A tryptophan stood out as the only aromatic residue in a mostly helical site on the target, a winged helix-turn-helix transcriptional regulator from Corynebacterium. The binder was a nanobody, numbered sequentially here. All structures and binding effects described were predicted by computation, and none was measured.

Target sequence: MKAFVDPDLSGGIITPSALTQGQLNSGSATRSFTAQNLLKEIADRWVVLILMSVADGGKRYGEIQAMVEGISQKVLSQRLATLTRLGMLTRTSHPETPPRVVYALTEMGESAVPSARALMNWVEEQAAQ

Starting nanobody: QVQLQESGGGLVQAGGSLRLSCAASGTKVFLYDMGWYRQAPGKQREWVAGIAYNGKTNYADFVKGRFTISRDNAKNTVFLQMNSLKPEDTAVYYCNREPTEYGTYPGPWGKGTQVTVSS

At the start, binder F30 and L31 in CDR1 and Y53 in CDR2 met a largely nonpolar patch around target M52, while CDR3 reached the tryptophan, target W122. Binder K28, D33 and R71 formed salt bridges with target E69, R117 and D56, respectively. Each design was built on and compared with the best so far, called the baseline.

## Design 1: T27I and G103A

T27 in CDR1 hydrogen-bonded to target E124, and G103 in CDR3 had no persistent contact. Predicted affinity was higher with these replacements, and the design became the baseline. I27 made no lasting contact and binder Y32 left target N121, but A103 settled against target N121 and E125. The added methyl group may have outweighed those losses, although neither replacement was tested alone.

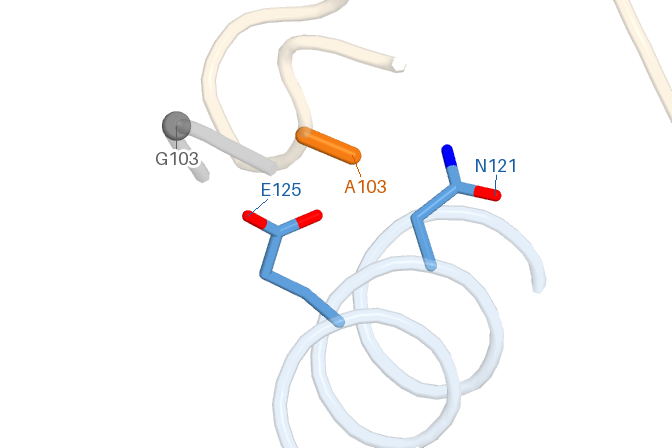
G103A near target N121 and E125, with the old binder laid onto the new pose, the old residue gray, the new one orange and target residues blue. In every panel, a dashed line is a polar contact in that particular model; only those that persist from model to model count as bonds in the text.

## Design 2: N54G and Y105K

N54 in CDR2 rested against target A55, and Y105 in CDR3 grazed target N121 and E124. The replacements lowered predicted affinity and were dropped. G54 only brushed target A55 and D56, K105 did not engage, and the pose shifted, with binder Y32 no longer packed against target E124. Thinner packing was a plausible cause.

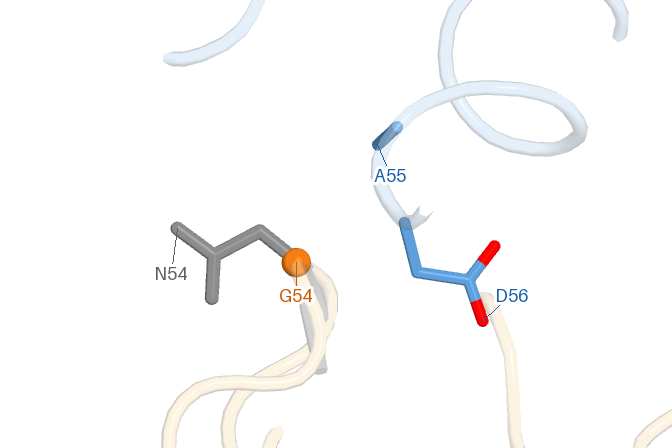
N54G beside target A55 and D56.

## Design 3: T100L and Y102L

In CDR3, T100 lightly touched target R117 and N121, while Y102 lay against target A118. Predicted affinity was lower, so the baseline stood. L100 gained packing with target R117, A118 and N121, but L102 had no lasting contact and binder Y32 lost its packing with target E124. The gain apparently failed to offset the losses.

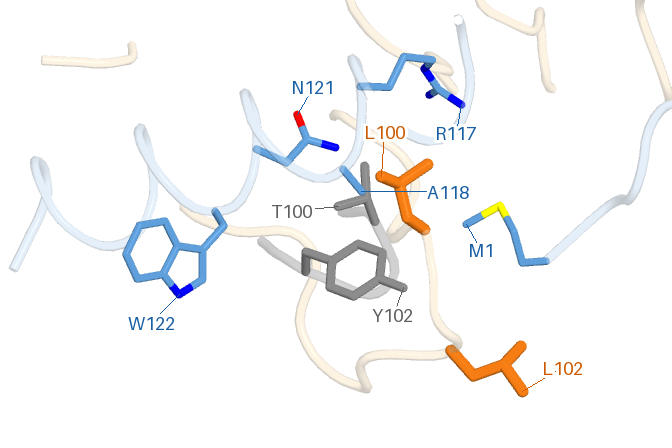
T100L and Y102L with target R117, A118, N121 and W122.

## Design 4: L31V and Y32G

In CDR1, L31 sat among target L49, M52 and M120, and Y32 both packed against and hydrogen-bonded to target E124. Predicted affinity fell far below the baseline, and the design was discarded. No reliable binding arrangement emerged. Valine reaches less far than leucine and glycine has no side chain, so the pair probably hollowed out the central contact.

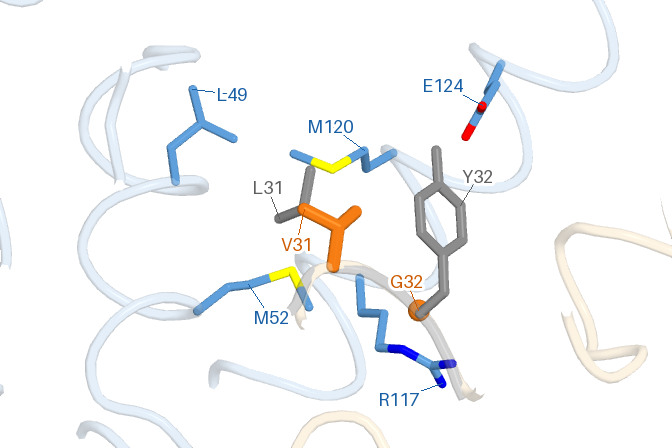
L31V and Y32G laid onto the baseline pose, with target L49, M52, R117, M120 and E124.

## Design 5: L31E and Y102K

These replacements put charges at L31, which met target L49, M52 and M120, and at Y102, which met target A118. The design was set aside with much lower predicted affinity, and its placement on the target was uncertain. Burying a carboxylate among nonpolar side chains is costly and may have been responsible, though the lysine could also have contributed.

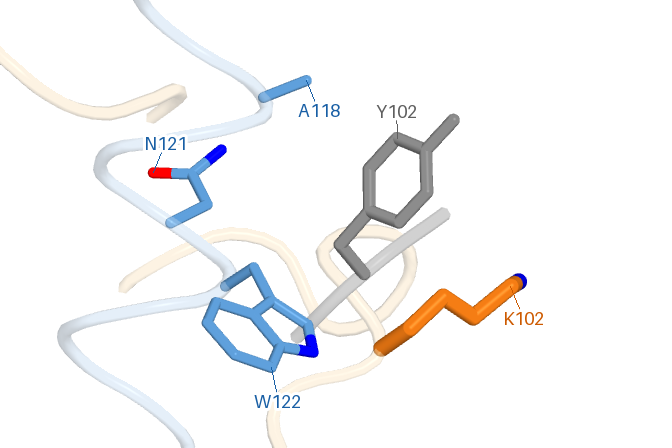
Y102K laid onto the baseline pose, near target A118, N121 and W122.

## Design 6: F30H, D33W and N54R

In CDR1, F30 lay against target M52, S53 and M67, and D33 paired with target R117. N54 in CDR2 contacted target A55. Predicted affinity was far lower, and the baseline was retained. Without a dependable model of the complex, the cause remained open, but a more polar ring at 30 and the loss of the salt bridge were both candidates.

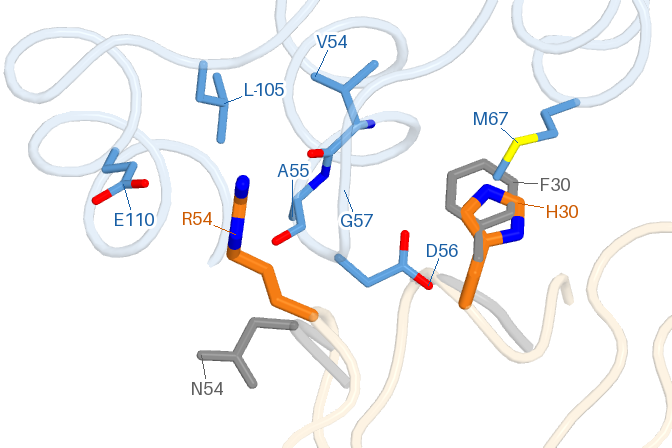
N54R and F30H laid onto the baseline pose, with target residues including A55, D56 and M67.

## Design 7: I27K and T100D

I27 in CDR1 had no regular partner, and T100 in CDR3 just reached target R117 and N121. Predicted affinity dropped sharply, and neither replacement was kept. The binder could not be placed with confidence. The sparse contacts of the old residues did not explain so large an effect.

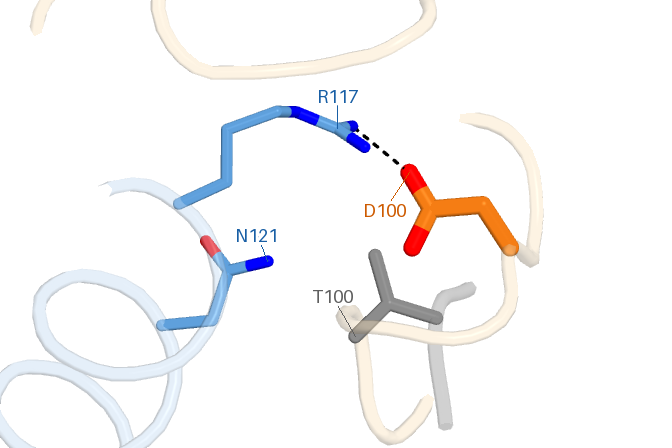
T100D near target R117 and N121.

## Design 8: Y32W, Y102Q and P106F

Y32 in CDR1 packed against and hydrogen-bonded to target E124. In CDR3, Y102 contacted target A118, and P106 was not engaged. This combination had higher predicted affinity and became the baseline.

W32 kept a hydrogen bond to target E124 and lay against target N121, while Q102 grazed target A118 and F106 stayed clear. Binder K28 gave up its salt bridge with target E69 and met target L49, and binder Y53 left target M52. The backbones of binder K28 and L31 gained hydrogen bonds to target E124 and R117, respectively. The larger indole may have helped reseat CDR1, but its share was not isolated.

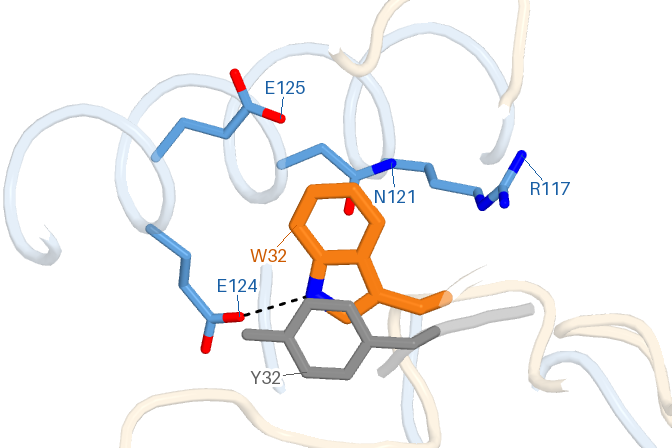
Y32W among target R117, N121, E124 and E125.

## Design 9: Y53S and R97P

Y53 in CDR2 rested on target A55, V113 and R117, and R97 in CDR3 brushed target E125. Much lower predicted affinity ruled the pair out, and no trustworthy pose was found. Serine could not have covered the same surface as tyrosine, and proline may have distorted the base of CDR3.

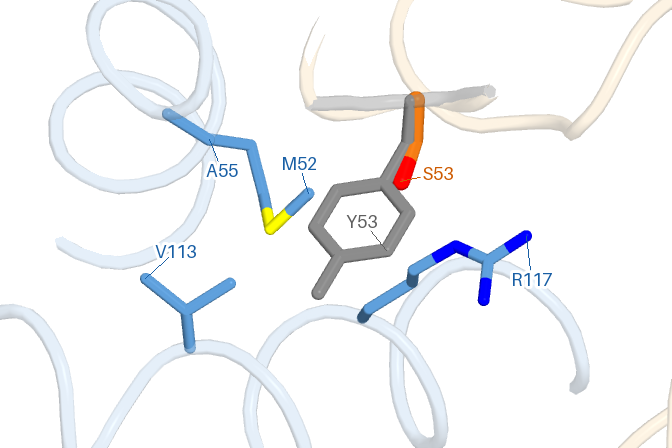
Y53S laid onto the baseline pose, with target M52, A55, V113 and R117.

## Design 10: I27L, F30L and D33G

All three lay in CDR1. In this baseline I27 leaned on target E124, F30 met target M52, S53 and M67, and D33 paired with target R117. Predicted affinity was far lower, leaving the baseline in place.

L27 disengaged, L30 no longer reached target M67, and G33 could not form the salt bridge. Binder K28 also lost its backbone hydrogen bond to target E124, although binder Y53 regained target M52. The combined loss of packing and polar anchoring probably accounted for the decline.

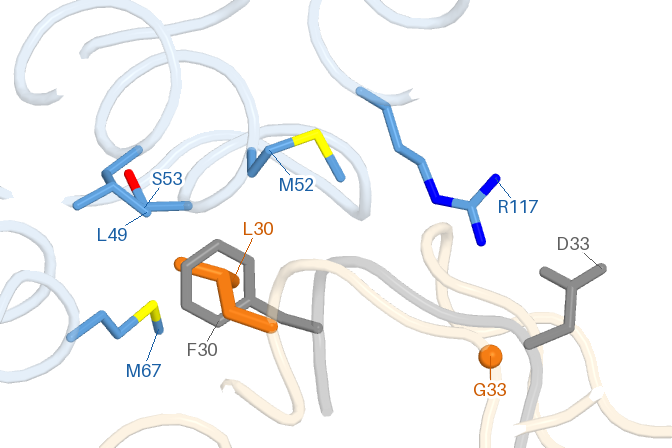
F30L and D33G with target L49, M52, S53, M67 and R117.

## Design 11: I27T and K28N

In CDR1, I27 contacted target E124. K28 lay against target L49 and held target E124 through a salt bridge and a backbone hydrogen bond. The replacements brought a large fall in predicted affinity and were not retained.

T27 only skimmed target E124, and N28 only skimmed target M67. Binder L31 lost its packing with target M120 and E124 and its backbone bond to target R117. Binder W32 and Y53 gained packing, apparently too little to compensate. The long, charged lysine may have helped hold the loop in place.

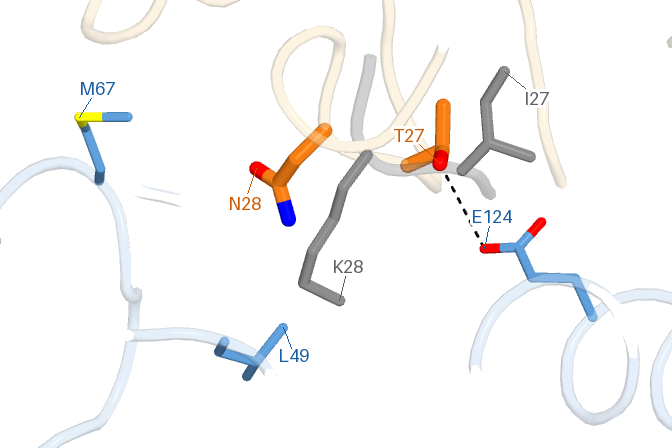
K28N and I27T near target L49, M67 and E124.

## Design 12: G55D and A103I

G55 in CDR2 lay at the edge of target D56, and A103 in CDR3 at the edge of target E125. Predicted affinity was much lower and the baseline stayed. The binding geometry was unresolved. An aspartate could have repelled target D56, and isoleucine may have been too bulky for the alanine's place.

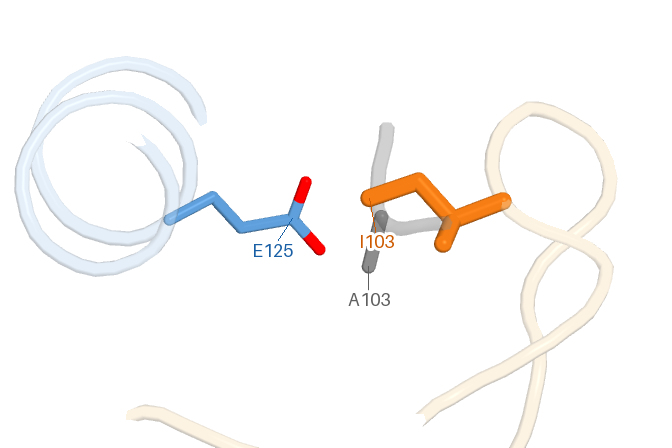
A103I laid onto the baseline pose, beside target E125.

## Design 13: I27M and Y105G

I27 in CDR1 rested against target E124, whereas Y105 in CDR3 had no persistent contact. Predicted affinity rose, making this design the baseline. M27 touched target E124 only lightly, and G105 remained unengaged. These contacts did not explain the improvement, which may have involved loop conformation.

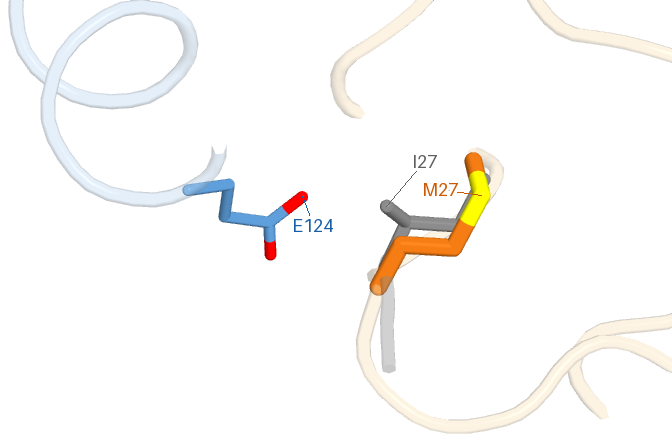
I27M beside target E124.

## Design 14: L31F, Q102Y and A103V

L31 in CDR1 contacted target M52, M120 and E124, and its backbone hydrogen-bonded to target R117 and N121. In CDR3, Q102 now lay against target A118, N121 and W122, and A103 against target E125. The design had lower predicted affinity and was not adopted.

F31 preserved the leucine's contacts and added target L49, and V103 added target N121, but Y102 retained only target A118. Binder K28 traded target L49 for a salt bridge with target E69, Y53 left target A55, and framework N73 hydrogen-bonded to target D56. The bulkier side chains may have disturbed the fit, including at target W122.

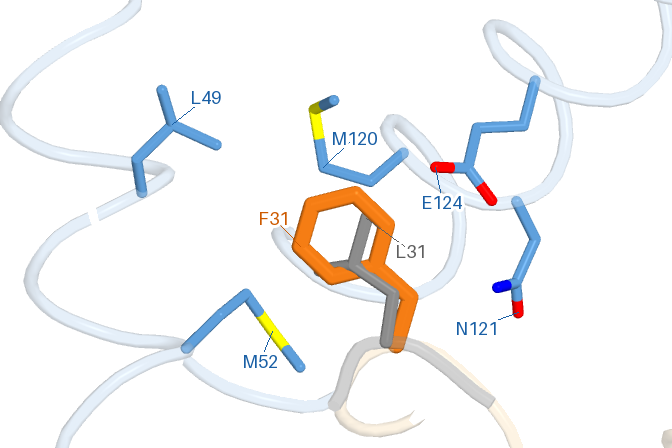
L31F among target L49, M52, M120, N121 and E124.

## Design 15: Y53F, G55E and R97T

In CDR2, Y53 covered target A55, V113 and R117, and G55 grazed target D56. R97 in CDR3 now formed a salt bridge with target E125. Predicted affinity was far lower, and the baseline was unchanged. No credible complex was obtained. Another acid near target D56 and the removal of the salt bridge were plausible causes, while the effect of losing the tyrosine hydroxyl could not be separated.

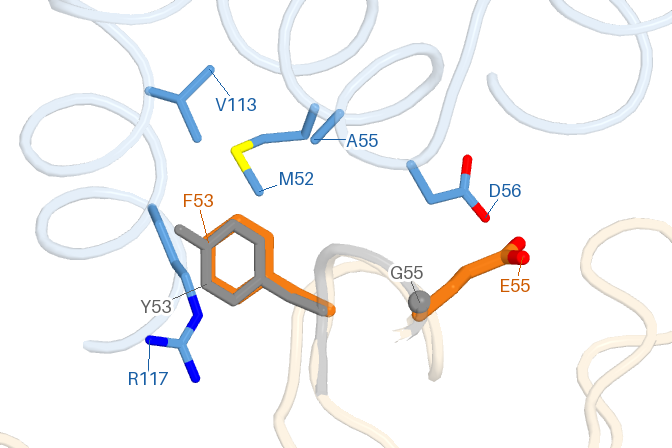
Y53F and G55E laid onto the baseline pose, with target M52, A55, D56, V113 and R117.

## The best design and the target's preferences

Design 13 was best overall, with a confidently modelled interface and far higher predicted affinity than the start. It carried T27M, Y32W, Y102Q, G103A, Y105G and P106F.

Final nanobody: QVQLQESGGGLVQAGGSLRLSCAASGMKVFLWDMGWYRQAPGKQREWVAGIAYNGKTNYADFVKGRFTISRDNAKNTVFLQMNSLKPEDTAVYYCNREPTEQATGFGPWGKGTQVTVSS

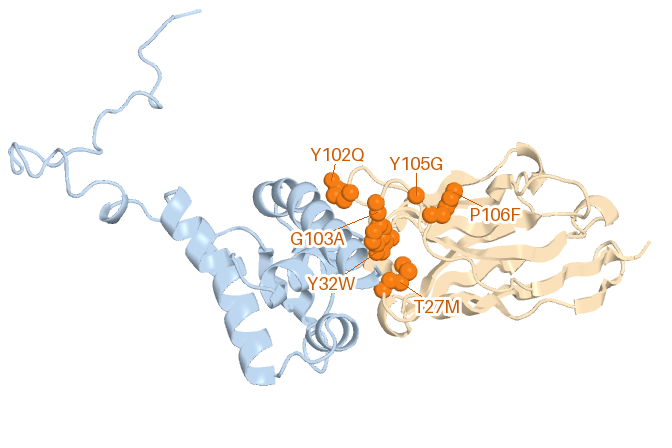
The final complex, with the target pale blue, the binder pale orange and side chains differing from the start as orange spheres.

Because replacements always came in groups, preferences at single positions remained inferences. The predictions favored a nonpolar core of binder F30 against target M52 and M67, L31 against target M52 and M120, and Y53 over target A55, V113 and R117. Beside it, they favored an aromatic hydrogen-bond donor, W32, at target N121 and E124, and a long lysine, K28, near target L49 and E124.

Around this core, the models favored complementary charges: binder D33 with target R117, framework R71 with target D56, and R97 with target E125. In CDR3 they favored a polar glutamine at 102 against target A118, N121 and W122, and a small alanine at 103 beside target E125.

The predictions argued against shrinking the core side chains, placing a charge at binder 31, removing the charge at 28, 33 or 97, enlarging 103 beyond alanine, or putting an acid at 55 next to target D56.